Designing a minibinder against elongation factor P

The target is elongation factor P from Alphaproteobacteria.

Target sequence: MTHKTALLAACGLALFGAQAAHADDARDRIGTLPQGRYECGLPGDATGRAWVVDPAYNFTISSASRYISAEGKGTYLMTGRDVIFTRGPMKNMRMRRHASGLLQQVNAEGELGRLRCHRVGD

Starting binder sequence: HEELRRVQREIIRRFGLTEDQRLFLEDLSDYIIAQRPDISIAEVRRRLEEQLPRQRAAEAAMAA

Co-folded model of the target and the binder:
Amino acid sequence: MTHKTALLAACGLALFGAQAAHADDARDRIGTLPQGRYECGLPGDATGRAWVVDPAYNFTISSASRYISAEGKGTYLMTGRDVIFTRGPMKNMRMRRHASGLLQQVNAEGELGRLRCHRVGD
Amino acid sequence: HEELRRVQREIIRRFGLTEDQRLFLEDLSDYIIAQRPDISIAEVRRRLEEQLPRQRAAEAAMAA
């Protein structure tokens, strides 16, 4: 039997506050979307199309910070899984990245919307 | 934010940023402040200097 067990419980596990601050910093880590064309659409109704493409939202990721759409060019930031279009026709749109080629629109309240975009070409 | 613009100009000059990198720096600054409005300019600078090399490396990798 060992009376050292109580010492392990006293280790500084109470430093969770600093880790919360690091979690906020991790959200500011910048990444890039895979290059390629993205097509966007909405779910269809049960009696019609399963998917309704909305070409007005289509875009191409052309570099680490740029996109191209039919309406013009712009820029984006990706922080963790969040994508924010910062300039150009899609400015102020936000998306959540679920997979390397799958995005879902996020509204102003931070709720997931119905619009989804998927990468269709390299 | 005249002090923020001064910091941004110094970084642009020090690293010799391209136009795309300058826009990235400005947009990232705005994003950081929007997320944490009480953040100090010194902390914004620290974050910009941390993220900028990673962005430049990503640009280079995509251009190859």

All structures and effects here come from a prediction model, not from measurement, and real binding may differ.

What happens on changing binder aspartate 20 to threonine, glutamine 55 to leucine and methionine 62 to glutamine? Asp20, in helix 2, forms a salt bridge with target Arg66. In helix 3, Gln55 hydrogen bonds to the backbone of target Ala64, and Met62 rests against target Thr32, Gln35, Ser63 and Ala64.

Result: Binding is predicted to diminish sharply, and the model finds no reliable placement. Losing both a charge pair and a hydrogen bond may be responsible.

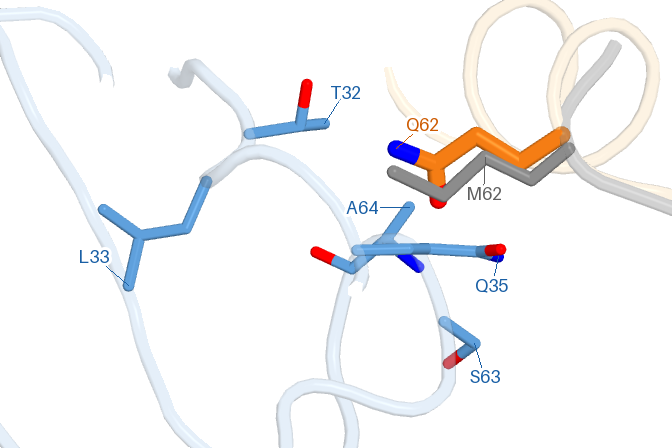
Binder methionine 62 to glutamine near target Thr32, Gln35 and Ala64, with the old side chain gray, the new one orange and target residues blue. Throughout, dashed lines are the polar contacts of just the one model drawn; a bond that most other predictions lack is treated as absent in the text.

What about binder glutamate 26 to methionine and glutamine 55 to glycine? Glu26, in helix 2, pairs with target Arg87, while Gln55 bonds to target Ala64.

Result: A large reduction in affinity is expected, again without a trustworthy arrangement. Methionine cannot supply the negative charge, and glycine may loosen helix 3.

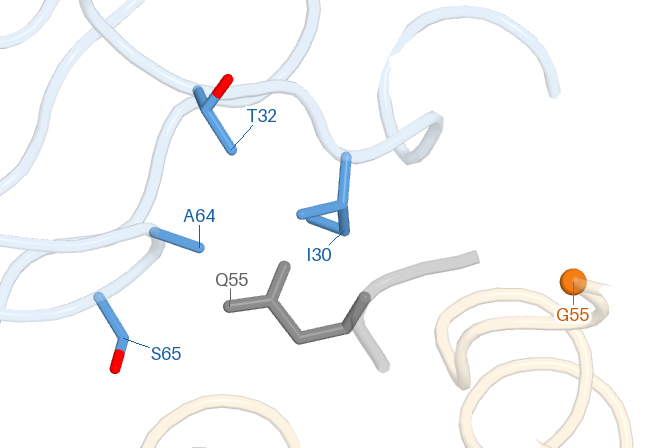
Binder glutamine 55 to glycine, overlaid on the earlier pose, near target Ala64 and Ser65.

How does the binder respond to phenylalanine 24 to leucine and glutamine 55 to methionine? Phe24, in helix 2, lies against the hydrophobic target residues Ile30 and Leu77, and Gln55 has its bond to target Ala64.

Result: The pair is predicted to impair binding. Leu24 touches target Ser65 instead, and Met55 meets target Ile30. Binder Asp27 also loses a hydrogen bond to target Thr75, suggesting that the disturbance spreads.

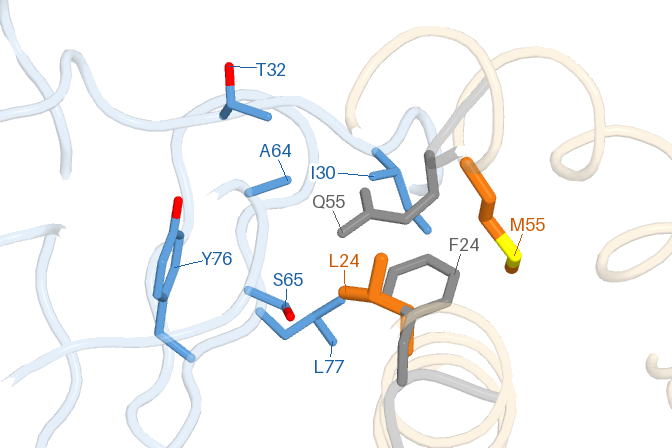
Binder phenylalanine 24 to leucine and glutamine 55 to methionine, near target Ile30, Ser65 and Leu77.

What follows from binder glutamine 51 to asparagine and glutamine 55 to phenylalanine? Gln51, in helix 3, touches target Ile30 and hydrogen bonds to its backbone, as Gln55 does to the backbone of target Ala64.

Result: This step is expected to enhance affinity and becomes the parent sequence. The shorter Asn51 bonds to the backbones of both target Asp28 and Ile30, while Phe55 covers target Ala64 and Ser65. Either could help, and the hydrogen bond from position 55 appears dispensable.

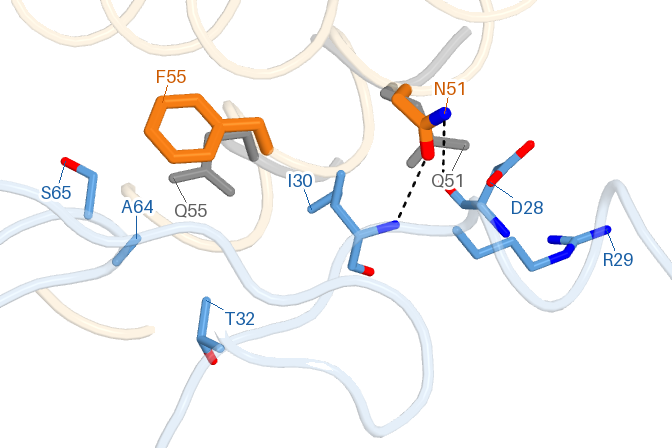
Binder glutamine 51 to asparagine and glutamine 55 to phenylalanine, near target Asp28, Ile30, Ala64 and Ser65.

What is the effect of binder leucine 23 to glutamate and phenylalanine 24 to methionine? In helix 2, Leu23 leans on target Arg87, and Phe24 on target Ile30 and Leu77.

Result: Binding is predicted to be severely impaired. Glu23 gains salt bridges to target Arg66 and Arg87, but Met24 moves to target Ser65, and binder Phe55 loses target Ala64 and Ser65. The new charge pairs may come at the cost of packing.

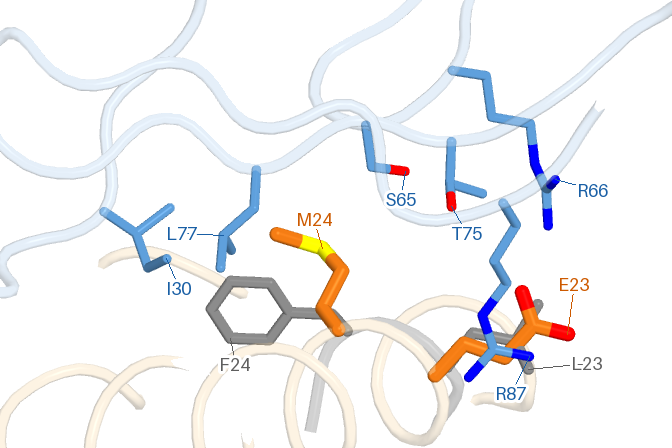
Binder leucine 23 to glutamate and phenylalanine 24 to methionine, near target Ile30, Arg66 and Arg87.

What comes of binder glutamine 8 to methionine and aspartate 38 to glycine? Gln8 sits in helix 1 and Asp38 in the loop after helix 2, neither in steady contact with the target.

Result: The replacements are predicted to boost binding and join the parent sequence. Neither new residue engages the target, so contacts do not explain the gain.

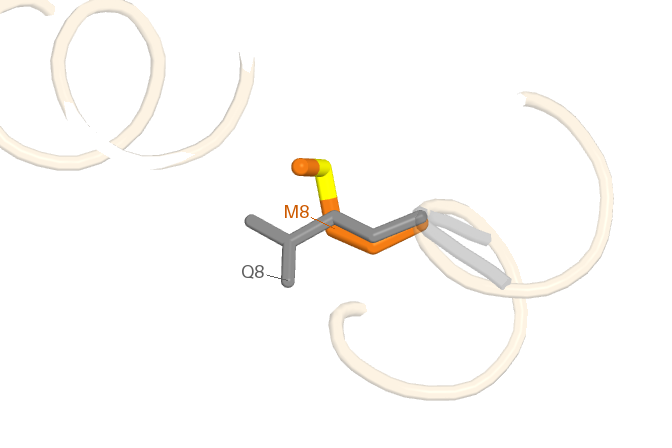
Binder glutamine 8 to methionine, with no target residue near enough to show.

How does helix 2 of the binder take leucine 23 to isoleucine, aspartate 27 to glutamine and tyrosine 31 to arginine? Leu23 touches target Arg87, and Asp27 forms a salt bridge with that arginine and a hydrogen bond with target Thr86. Tyr31 lies over target Leu77, Thr79 and Ile84, bonding to Thr79 and Asp82.

Result: Affinity is expected to fall. Ile23 shifts to target Ser65, Arg66 and Thr75, Gln27 adds hydrogen bonds, and Arg31 retains only target Thr79. Binder positions 26 and 27 both lose their bridges to target Arg87, which, with the missing aromatic ring, probably outweighs the new bonds.

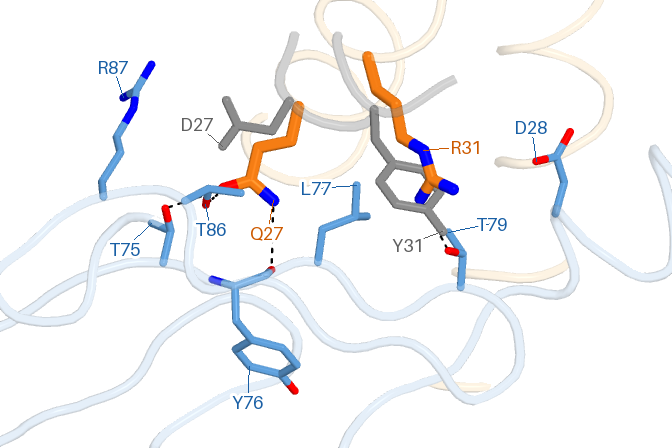
Binder tyrosine 31 to arginine and aspartate 27 to glutamine, near target Leu77, Thr79, Thr86 and Arg87.

What happens with binder glutamine 35 to asparagine, alanine 42 to glutamate and arginine 56 to isoleucine? Gln35, at the end of helix 2, grazes target Arg94. The other two, in helix 3, have no lasting target contact.

Result: Predicted binding is essentially unchanged, and the parent sequence stays. Asn35 only brushes target Arg27 and the others remain uninvolved, as might be expected of peripheral positions.

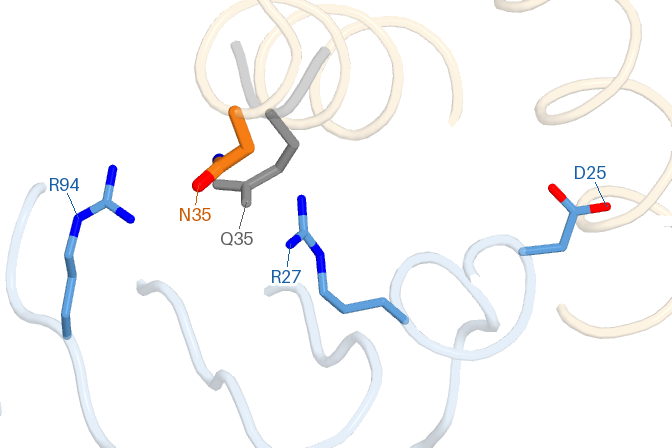
Binder glutamine 35 to asparagine, near target Asp25, Arg27 and Arg94.

What about binder aspartate 27 to alanine and glutamate 50 to serine? Asp27 bonds to target Thr86 and Arg87, whereas Glu50, in helix 3, makes no steady contact.

Result: This step is predicted to diminish binding greatly. Ala27 still touches target Thr86 but has no polar side chain, and binder Glu26 also loses its bridge to target Arg87. Removing the aspartate is the likelier cause, although Ser50 is not tested separately.

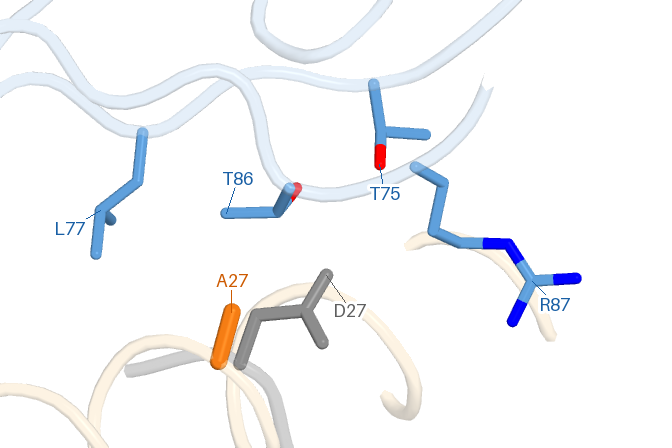
Binder aspartate 27 to alanine, near target Thr86 and Arg87.

How does the binder fare with tyrosine 31 to glutamine and arginine 47 to tryptophan? Tyr31 covers the target strand surface around Leu77 and Ile84, and Arg47, in helix 3, pairs with target Asp28.

Result: The model expects much lower affinity, and the binder shifts position. Gln31 keeps only target Ile84, while Trp47 lies on target Asp28 and Ile30. Binder Arg36 loses its bridge to target Asp24, and Asn51 its bond to target Asp28. Tryptophan's bulk seems a poor substitute for charge beside these acids, though losing the tyrosine may matter as much.

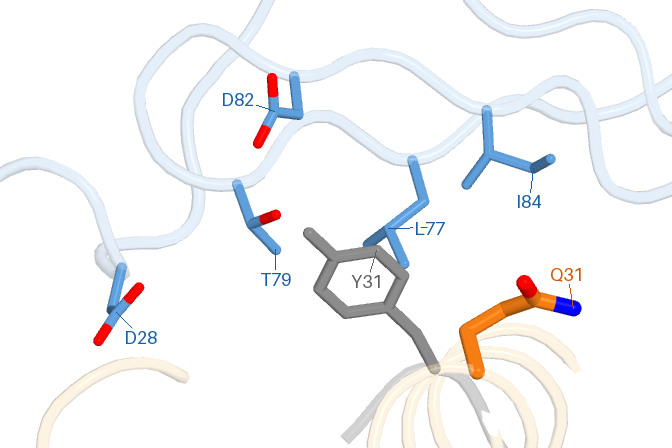
Binder tyrosine 31 to glutamine, near target Leu77, Thr79, Asp82 and Ile84.

What follows from binder histidine 1 to asparagine and phenylalanine 24 to methionine? His1, at the chain's tip, has no steady contact, and Phe24 touches target Ile30 and Leu77.

Result: Little change in affinity is expected, so neither replacement is kept. Met24 holds on to target Ile30, which binder Phe55 now reaches too. Methionine seems tolerated, pointing to Glu23 as the likelier problem in the earlier pairing.

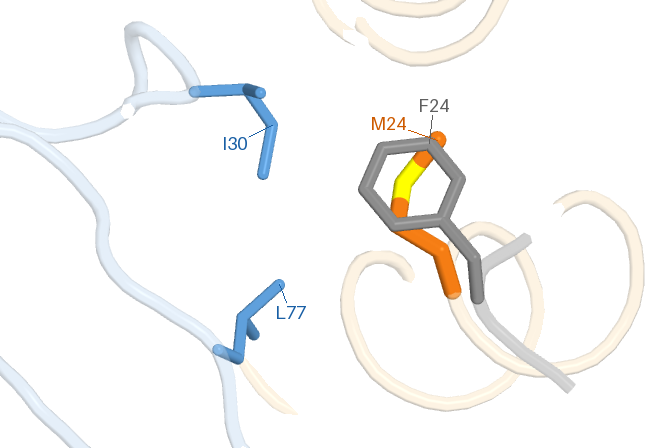
Binder phenylalanine 24 to methionine, near target Ile30 and Leu77.

What comes of binder phenylalanine 24 to leucine and methionine 62 to isoleucine? Phe24 sits on target Ile30 and Leu77, and Met62 on target Thr32, Gln35, Ser63 and Ala64.

Result: Binding is predicted to stay about level, leaving the parent sequence in place. Leu24 preserves both contacts, and Ile62 gives up only target Thr32. Both sites appear to accept other hydrophobic shapes, so the earlier setback with Leu24 may reflect its different neighbors, including Met55.

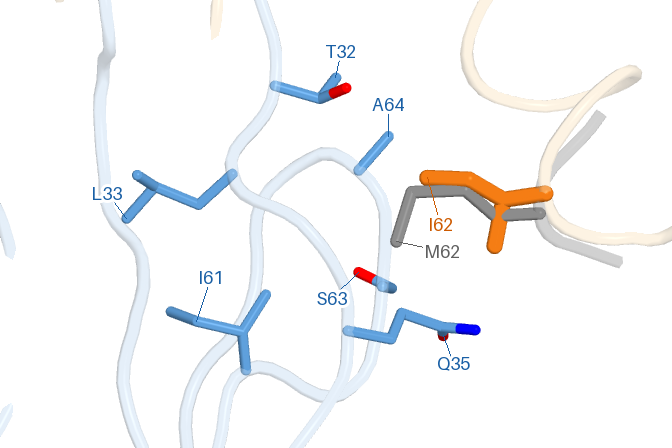
Binder methionine 62 to isoleucine, near target Thr32, Gln35, Ser63 and Ala64.

What is the effect of combining binder phenylalanine 24 to methionine, glutamine 35 to asparagine and alanine 42 to glutamate? Phe24 contacts target Ile30 and Leu77, Gln35 skims target Arg94, and Ala42 has no steady partner.

Result: The combination is predicted to improve binding and becomes the parent sequence. Met24 and binder Phe55 share target Ile30, Asn35 grazes target Arg27, and Glu42 stays uninvolved. Binder Asp27 gains target Leu77, while Tyr31 lets go of target Thr79. Each replacement appeared earlier in a neutral step, and the contacts give no clear reason for the gain.

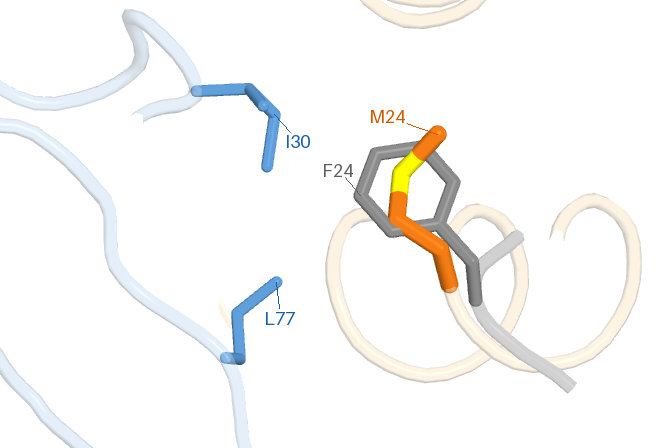
Binder phenylalanine 24 to methionine, beside target Ile30 and Leu77.

What happens on changing binder aspartate 20 to threonine, arginine 36 to valine and asparagine 51 to methionine? Asp20 pairs with target Arg66, the loop residue Arg36 bridges target Asp24 and Asp28, and Asn51 bonds to the target backbone at Asp28 and Ile30.

Result: Affinity is expected to drop steeply, with no dependable placement. The new side chains lack the charges and the amide behind those contacts, and any of these losses could be decisive.

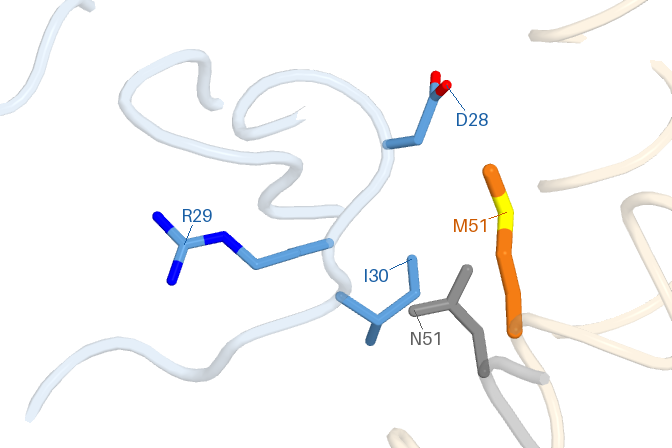
Binder asparagine 51 to methionine, near target Asp28, Arg29 and Ile30.

What about binder arginine 54 to glutamine and phenylalanine 55 to isoleucine? Arg54, in helix 3, lies against the similarly charged target Arg29, and Phe55 spans target Ile30, Ala64 and Ser65.

Result: The pair is predicted to impair binding heavily. Both new residues touch only target Ile30. Any relief of charge repulsion seems insufficient, perhaps because isoleucine cannot cover the target loop at Ala64 and Ser65 as the ring does.

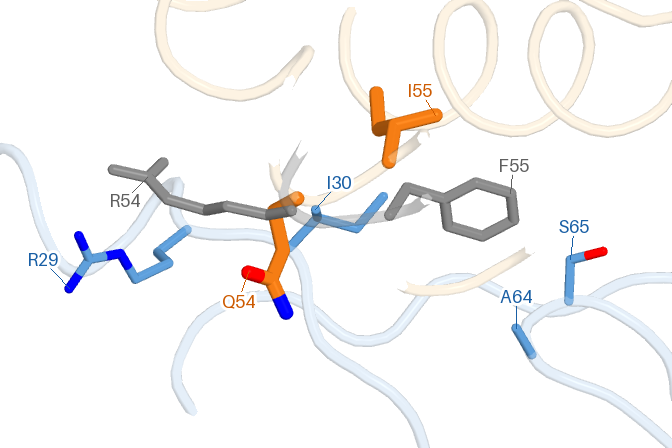
Binder arginine 54 to glutamine and phenylalanine 55 to isoleucine, near target Arg29, Ile30, Ala64 and Ser65.

How does the binder respond to aspartate 27 to arginine, arginine 36 to isoleucine and arginine 47 to isoleucine? Asp27 contacts target Leu77, Thr86 and Arg87. Arg36 pairs with target Asp24 and Asp28, and Arg47 with target Asp28.

Result: Predicted binding diminishes drastically, and no convincing complex emerges. Arg27 would probably repel target Arg87, while the isoleucines cannot pair with the target's aspartates.

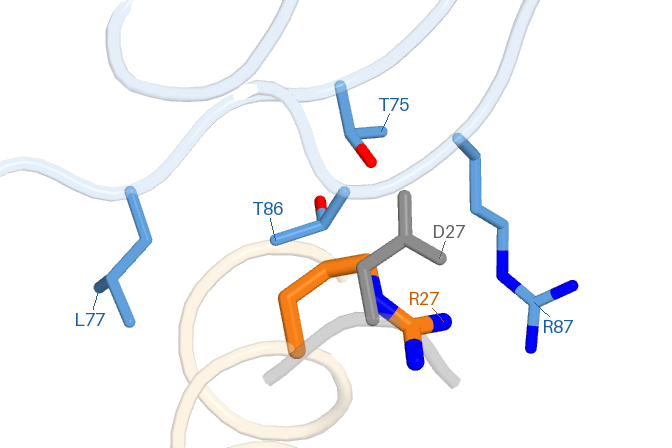
Binder aspartate 27 to arginine, near target Leu77, Thr86 and Arg87.

The best design is the last parent sequence, which carries Met8, Met24, Asn35, Gly38, Glu42, Asn51 and Phe55. It has a confidently modelled interface and is predicted to bind far better than the start.

Final binder sequence: HEELRRVMREIIRRFGLTEDQRLMLEDLSDYIIANRPGISIEEVRRRLEENLPRFRAAEAAMAA

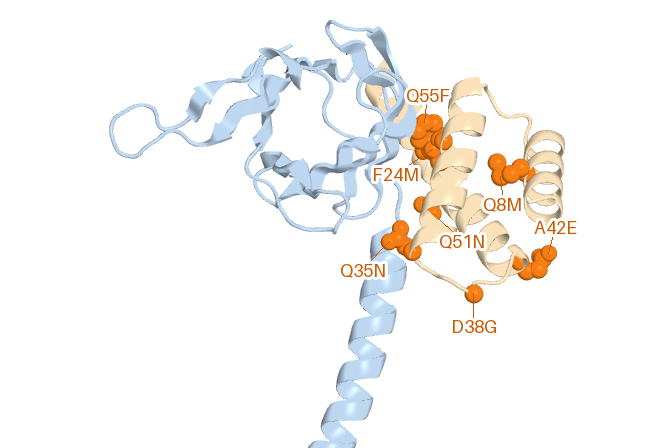
The final complex, with the target pale blue, the binder pale orange and side chains that differ from the start as orange spheres.

Since replacements always came in groups, the lessons for individual positions are inferences. The predictions favor matching the target's charged regions: binder Asp20 against target Arg66, binder Glu26 and Asp27 against target Arg87, and binder Arg36 and Arg47 against the acidic patch of target Asp24 and Asp28.

They also favor hydrophobic cover of target Ile30, with methionine, phenylalanine or leucine at binder position 24 and the short amide of Asn51 bonding to the nearby target backbone. Aromatic rings suit binder position 31, over target Leu77 and Ile84, and position 55, over target Ala64 and Ser65. Leucine at binder position 23 and methionine or isoleucine at 62 complete the surface. The changes to avoid, by these predictions, are removing or reversing the paired charges, adding an acid at position 23, and trading away either aromatic ring.